Redesigning a minibinder against a PcfJ-like protein

The target was a PcfJ-like protein from Flavobacterium.

Target sequence: MRHEILKEQQLYTKQKKPFFGLSFSNENLTISLLENVQEFMEEGDTLNHCIFTNEYFKRKDSLIFSARIDNIPIETIEVSLSKMKIVQCRGLKNKNSKHHKMILNLMQKNLYQVCSRMKKNKNETV

Starting binder sequence: MSDNDFGNPPIMELHDILRTVRRNLGQFRSVRDLRRYFRRLEREHPEFAEALRRHFLFYRDAYRQEFGDDDDD

Folding the sequences together gives this model.
């Protein structure tokens, strides 16, 4: 029996593998790319928002990061690949946490790494 | 309006239903029991029936991973 999560994971990996491993830290704050579909499910459950239910793992233009403090999800971040900018950063029930500004600053500071992964991917031979 | 993309109101109702399922996965006796519950949800929420059918597959896989139901066909 084929697992549906495995099927979706294969599609997600095909689309987003150039960005796998992206992680940015400052003190006890870590921003990490969601690398598997199960993490989308867990993120939406923990923060009570629709990152999984709206199937963000299927969106080609969206990179989704989890901002965690001491390994606890605090906010979810959406970066637009076509615009190379942060388009959403929300915590519990779609509200901003007290760490919102710090999270935005760390993500903004590291957008160049996302851009670098896009350029490297485009320059590779087929 | 753009600030609510992760949780627009119609999808938040579906999200709440599915979150309840996720948090109670251990109360289902089998994948078949989980499927029966999803079929009931589809009848009770016809506006979400297609989305519930799609999402069932993810919750079935989560159930198998956590509770090891090998009897599924």

All structures and binding outcomes described here were computed predictions, and none was measured in an experiment.

The first step swapped A to Y at position 62, in the binder's third helix, where the alanine had no consistent contact with the target. Predicted affinity fell, and the starting design remained the current lead. The variant could not be placed on the target with confidence, so there were no new contacts to explain the result. One possibility is that the site had too little room for a tyrosine ring.

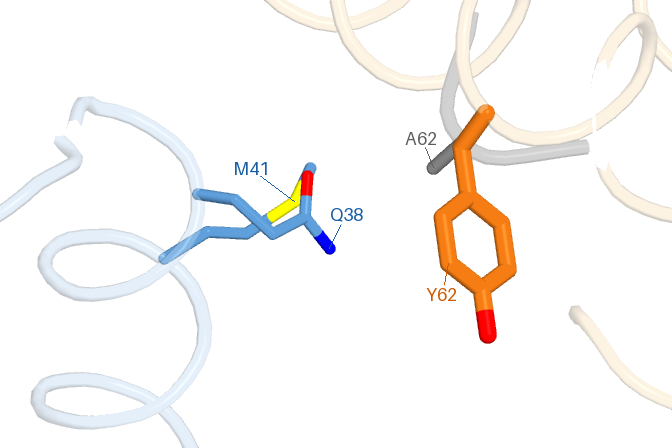
A to Y at position 62, overlaid on the earlier pose, with the old side chain in gray, the new one in orange and target residues Q38 and M41 in blue. These views use one predicted model apiece and draw its polar contacts as dashes; the description keeps to bonds found in a majority of the models.

The next swap was D to Q at position 5, in the loop near the binder's N-terminus. The aspartate had used its backbone to hydrogen bond with target residues N54 and Y56. The change was predicted to improve binding, and this design became the current lead. Binder Q5 made a backbone hydrogen bond to the target's Q88 instead, and rested against target N94. Its neighbors adjusted too: the backbones of binder N4 and F6 gained hydrogen bonds to target R90 and N94, respectively, while F6 gave up a backbone bond to target C50. A longer, uncharged side chain seems to have helped the loop settle along the target's Q88 and R90 strand.

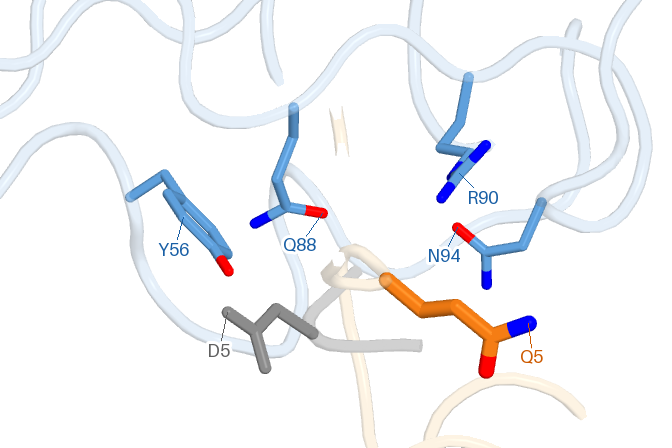
D to Q at position 5, shown with target residues Y56, Q88, R90 and N94.

With Q5 carried forward, the third step changed L to H at position 14. This leucine sat in the binder's first helix, against the target's T53. Predicted affinity was far lower, and the swap was dropped. No reliable binding pose emerged. Leucine offers a nonpolar surface that suits the methyl group of a threonine, and a flat, polar histidine may have spoiled either that fit or the binder's own packing.

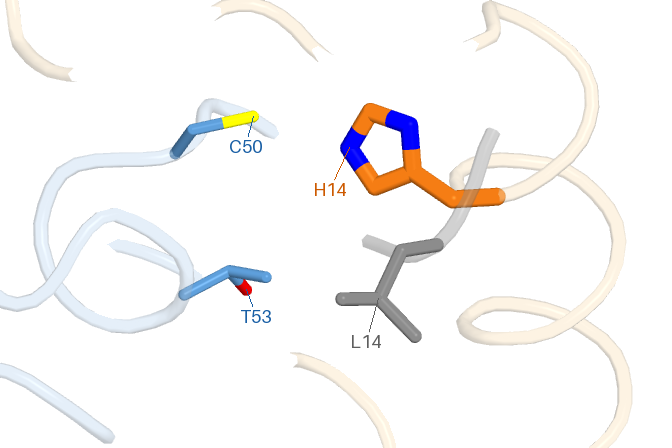
L to H at position 14, overlaid on the earlier pose beside target residues C50 and T53.

Back in the third helix, Q to L at position 65 replaced a glutamine that had no regular partner on the target. This was computed to be highly unfavorable, so the current lead stood. The variant's position on the target was uncertain, and the contacts offered no explanation. A hydrophobic side chain may simply have been a poor substitute at a site that suited a polar one.

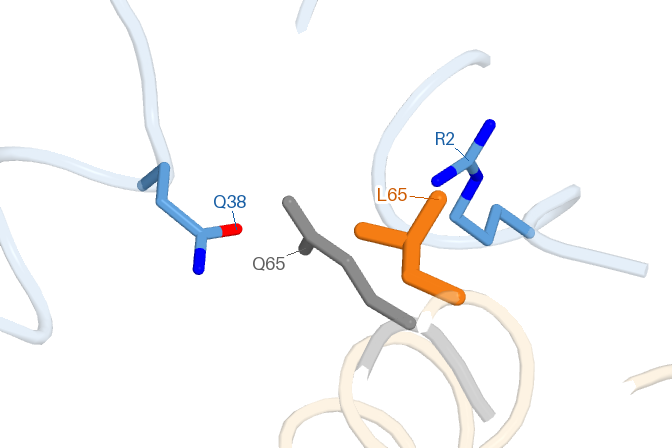
Q to L at position 65, overlaid on the earlier pose with target residues R2 and Q38.

The fifth step changed the residue next door, R to Q at position 64. The arginine had lain against M1, the first residue of the target chain. Predicted affinity fell sharply, and the arginine stayed. There was no trustworthy pose to inspect, and that modest contact hardly accounts for so large an effect. Glutamine is shorter and neutral, so the loss of reach, or of a positive charge near the binder's acidic tail, might have contributed.

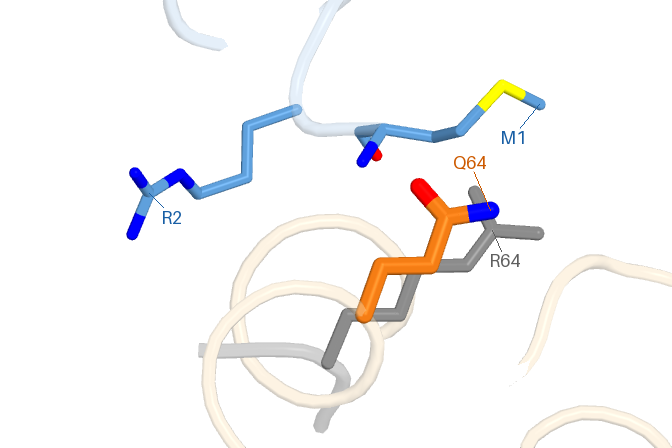
R to Q at position 64, overlaid on the earlier pose near target residues M1 and R2.

Then came R to H at position 22, in the first helix, where the arginine had leaned on M41 in one of the target's helices. The swap was predicted to impair binding severely and was not kept. The modelled complex had no dependable arrangement. Arginine can lay the hydrocarbon part of its long side chain against a methionine, and the smaller histidine perhaps offered too little reach or nonpolar surface to do the same.

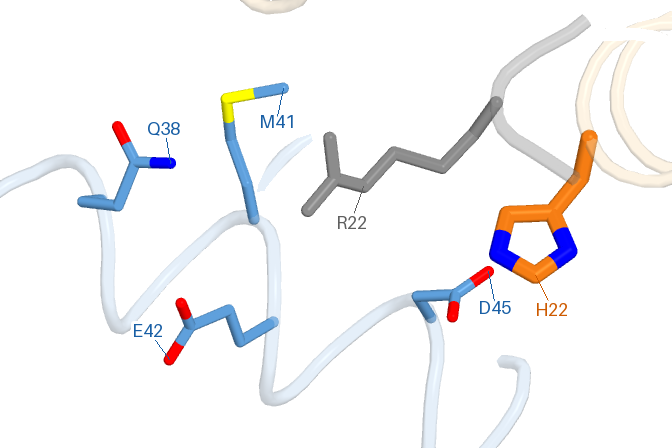
R to H at position 22, overlaid on the earlier pose with target residues Q38, M41, E42 and D45.

Step seven was F to N at position 58. From the binder's third helix, this phenylalanine had touched target residues E4, I5, E8, F52 and F57. Predicted affinity was much lower, which left the current lead unchanged. The variant could not be docked with any certainty. The likely reason is that a small, polar amide made a poor partner for the hydrophobic patch formed by the target's I5, F52 and F57.

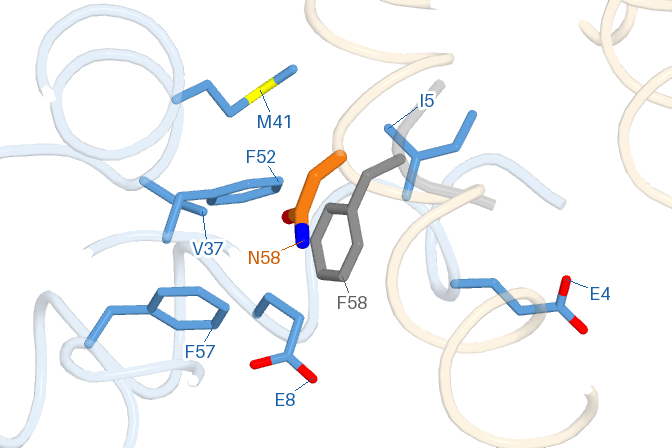
F to N at position 58, among target residues E4, I5, E8, V37, M41, F52 and F57.

The following swap, L to G at position 18, involved a first-helix leucine that only grazed the target's T53. It was predicted to be very damaging, and the leucine was retained. No convincing pose was found. Such a faint contact does not explain the size of the loss, which more plausibly came from within the binder: glycine destabilizes helices and has no side chain to fill the space a leucine leaves.

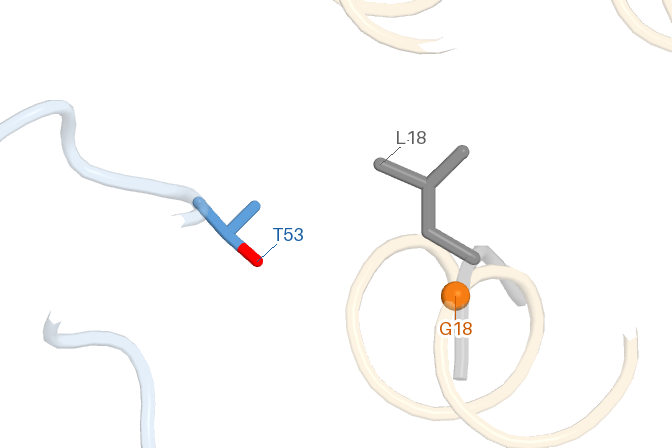
L to G at position 18, overlaid on the earlier pose next to target residue T53.

In the ninth step, the swap was D to W at position 61, in the third helix. The aspartate had hydrogen bonded to the backbone of target E4 and I5 while also resting against I5. Predicted affinity fell steeply, and the design was set aside. Its binding mode was unresolved. A small carboxylate is well suited to accepting hydrogen bonds from backbone amides at the start of a helix, where these target residues sat. Tryptophan cannot play that role, and its bulk may have been a further obstacle.

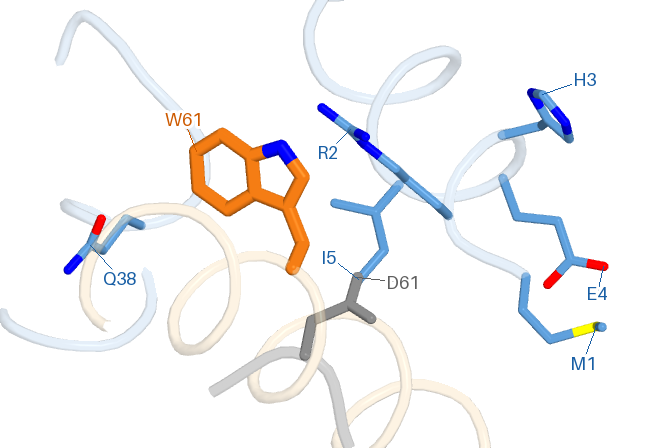
D to W at position 61, shown with target residues M1 through I5 and Q38.

Next was F to T at position 6, in the N-terminal loop. The phenylalanine had nestled among target residues H49, I51, Y56, T76, E78, Q88 and R90, with backbone hydrogen bonds to Q88 and N94. The swap was computed to be strongly unfavorable, and the current lead held. Once again the binder's placement was unreliable. A short threonine probably could not fill the space the ring had occupied, which would have left the loop without its anchor.

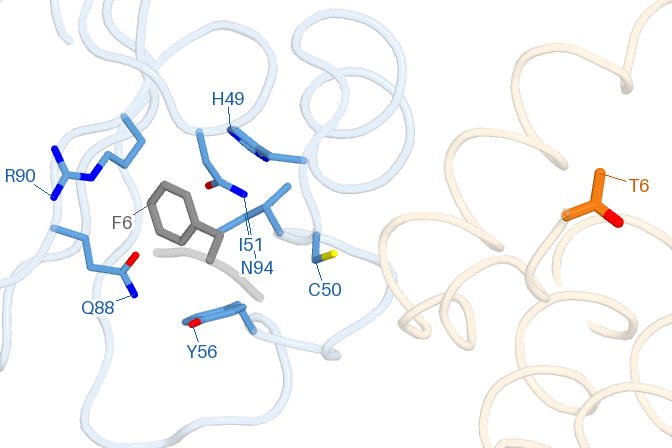
F to T at position 6, overlaid on the earlier pose among target residues H49, C50, I51, Y56, Q88, R90 and N94.

Step eleven returned to the first helix with R to Y at position 22, where the arginine still lay against target M41. Predicted affinity rose, and the design carrying both Q5 and Y22 became the current lead. The tyrosine kept the M41 contact and also reached the target's D45, while binder Y59 gained a contact with target F52. Taken with the histidine result, this suggests that the position needed no positive charge, and that a ring alone was not enough. Length and a broad nonpolar surface appear to have mattered more.

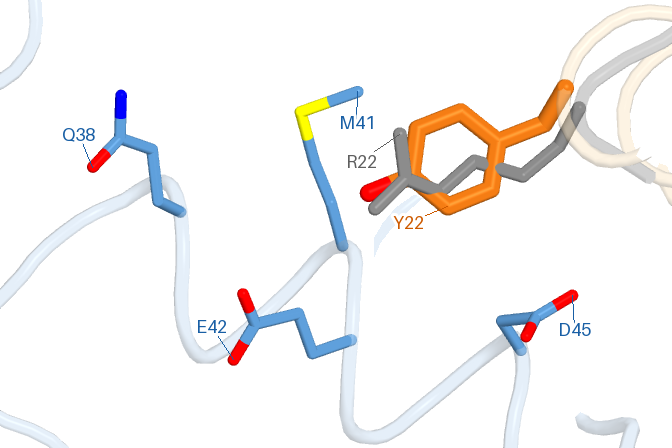
R to Y at position 22, shown with target residues Q38, M41, E42 and D45.

On that background came F to L at position 58. In the current lead, the phenylalanine touched target E4, E8, V37, F52 and F57. The swap was predicted to be tolerated, with affinity about the same, and the phenylalanine was kept. Leucine sat against the target's E4, I5 and F52. Given how asparagine had fared here, the site seems to have required a sizable hydrophobic side chain, though not necessarily an aromatic one.

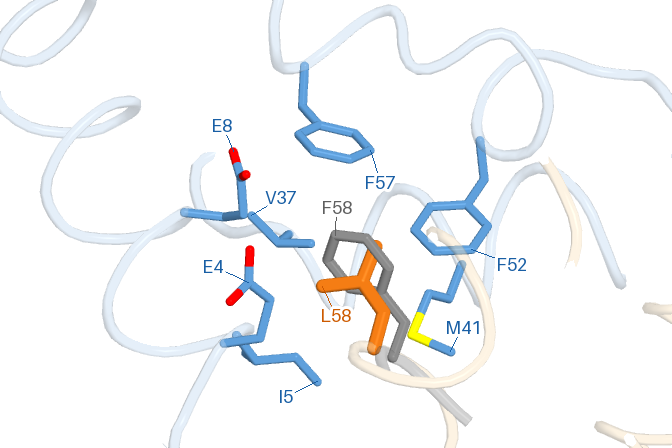
F to L at position 58, among target residues E4, I5, E8, V37, M41, F52 and F57.

The thirteenth step swapped R to N at position 19, in the first helix. The arginine had formed a salt bridge with target D45, hydrogen bonded to that residue's backbone, and lain against both D45 and N48. Predicted affinity was lower, so the swap went no further. The asparagine merely brushed those two target residues. Elsewhere, binder R23 gained a hydrogen bond to the backbone of D45, and the backbone of binder F6 gained one to target N54. These apparently did not make up for losing a long, positive side chain opposite an acidic one.

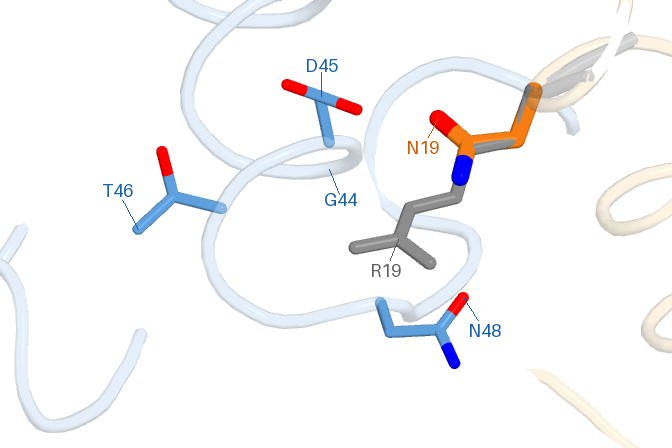
R to N at position 19, shown with target residues G44, D45, T46 and N48.

Another loop swap followed, N to S at position 4. The asparagine had hydrogen bonded to the backbone of target V87 and touched Q88, while its own backbone bonded to target R90. Predicted affinity was essentially unchanged, and the current lead kept its asparagine. Serine made only glancing contact with Q88, but the backbone of binder F6 picked up a hydrogen bond to target N54. Either the asparagine's contacts added little, or the loop adjusted enough to offset their loss.

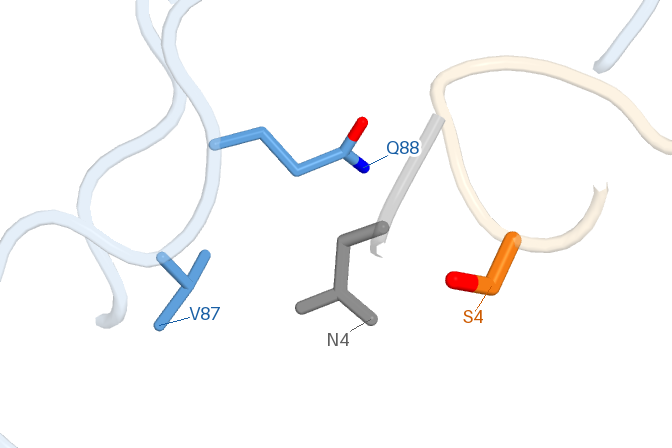
N to S at position 4, beside target residues V87 and Q88.

Step fifteen changed Y to K at position 59, where the third-helix tyrosine had rested on the target's M41 and F52. This was predicted to impair binding greatly, and the tyrosine remained. The variant had no well-defined pose. Both target residues are hydrophobic, so trading a broad ring for a flexible, charged chain probably removed useful packing and put a charge where it was hard to accommodate.

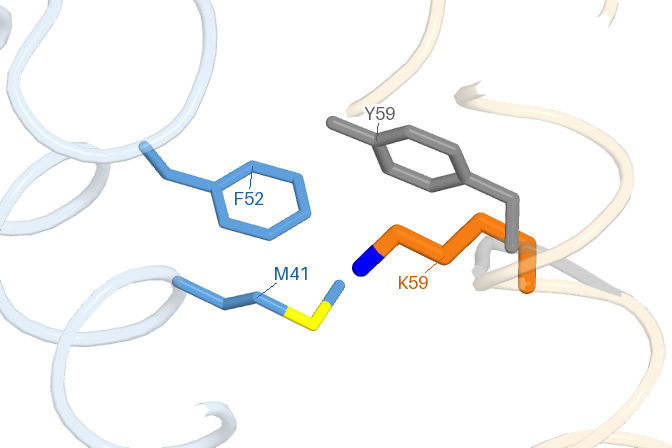
Y to K at position 59, overlaid on the earlier pose with target residues M41 and F52.

The sixteenth step was D to Q at position 16, in the first helix, where the aspartate had scarcely reached the target's N48. Predicted affinity was higher, and this design became the current lead. The glutamine formed a hydrogen bond with N48. Its extra methylene likely brought it within range, and its amide can both donate and accept hydrogen bonds. Removing a negative charge from a helix that faced target D45 may also have helped.

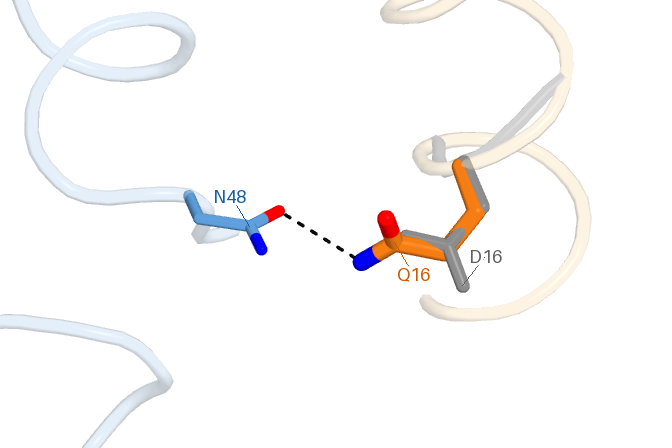
D to Q at position 16, beside target residue N48.

That design was the best overall. It carried three swaps: D to Q at position 5, D to Q at position 16 and R to Y at position 22. Its predicted affinity was far higher than that of the starting design, and its interface was modelled with confidence.

Final binder sequence: MSDNQFGNPPIMELHQILRTVYRNLGQFRSVRDLRRYFRRLEREHPEFAEALRRHFLFYRDAYRQEFGDDDDD

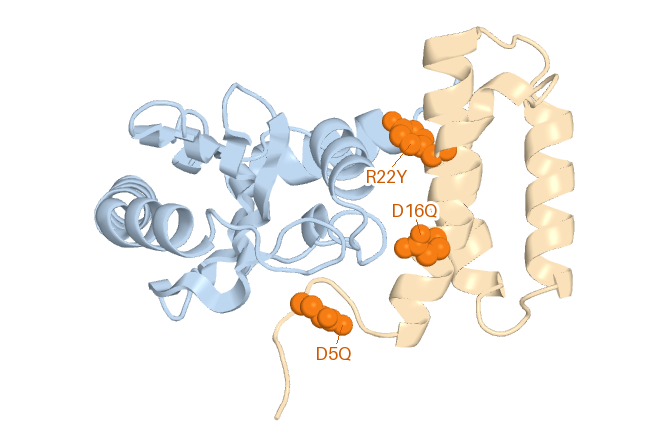
The whole final complex, with the target in pale blue, the binder in pale orange and the side chains that differ from the start as orange spheres.

For this target, the predictions favored a binder that engaged through its N-terminal loop and two helices. In the loop, they favored the large ring of F6, set among target residues including H49, I51 and Y56. Glutamine did better than aspartate at position 5, with the loop's backbone bonding to target Q88, R90 and N94, while position 4 accepted either asparagine or serine.

Along the first helix, the predictions favored leucines at positions 14 and 18, a glutamine at 16 that could reach target N48, a long positive side chain at 19 opposite target D45, and a tyrosine at 22 against target M41 and D45. In the third helix, they favored a hydrophobic phenylalanine or leucine at 58, a tyrosine at 59 over target M41 and F52, and a small hydrogen bond acceptor at 61 facing the backbone of target E4 and I5. Other modelled contacts included binder H15 bonding to target N48, H49 and T53, and salt bridges from binder R23 and R54 to target D45 and E55, but those positions were never varied.

The predictions argued against putting polar or charged residues in the hydrophobic contacts, shortening the side chain at position 19 or 22, placing glycine at 18, or adding bulky rings at 61 or 62. They also favored leaving binder R64 and Q65 alone, a reminder that a residue with little or no target contact is not always free to change.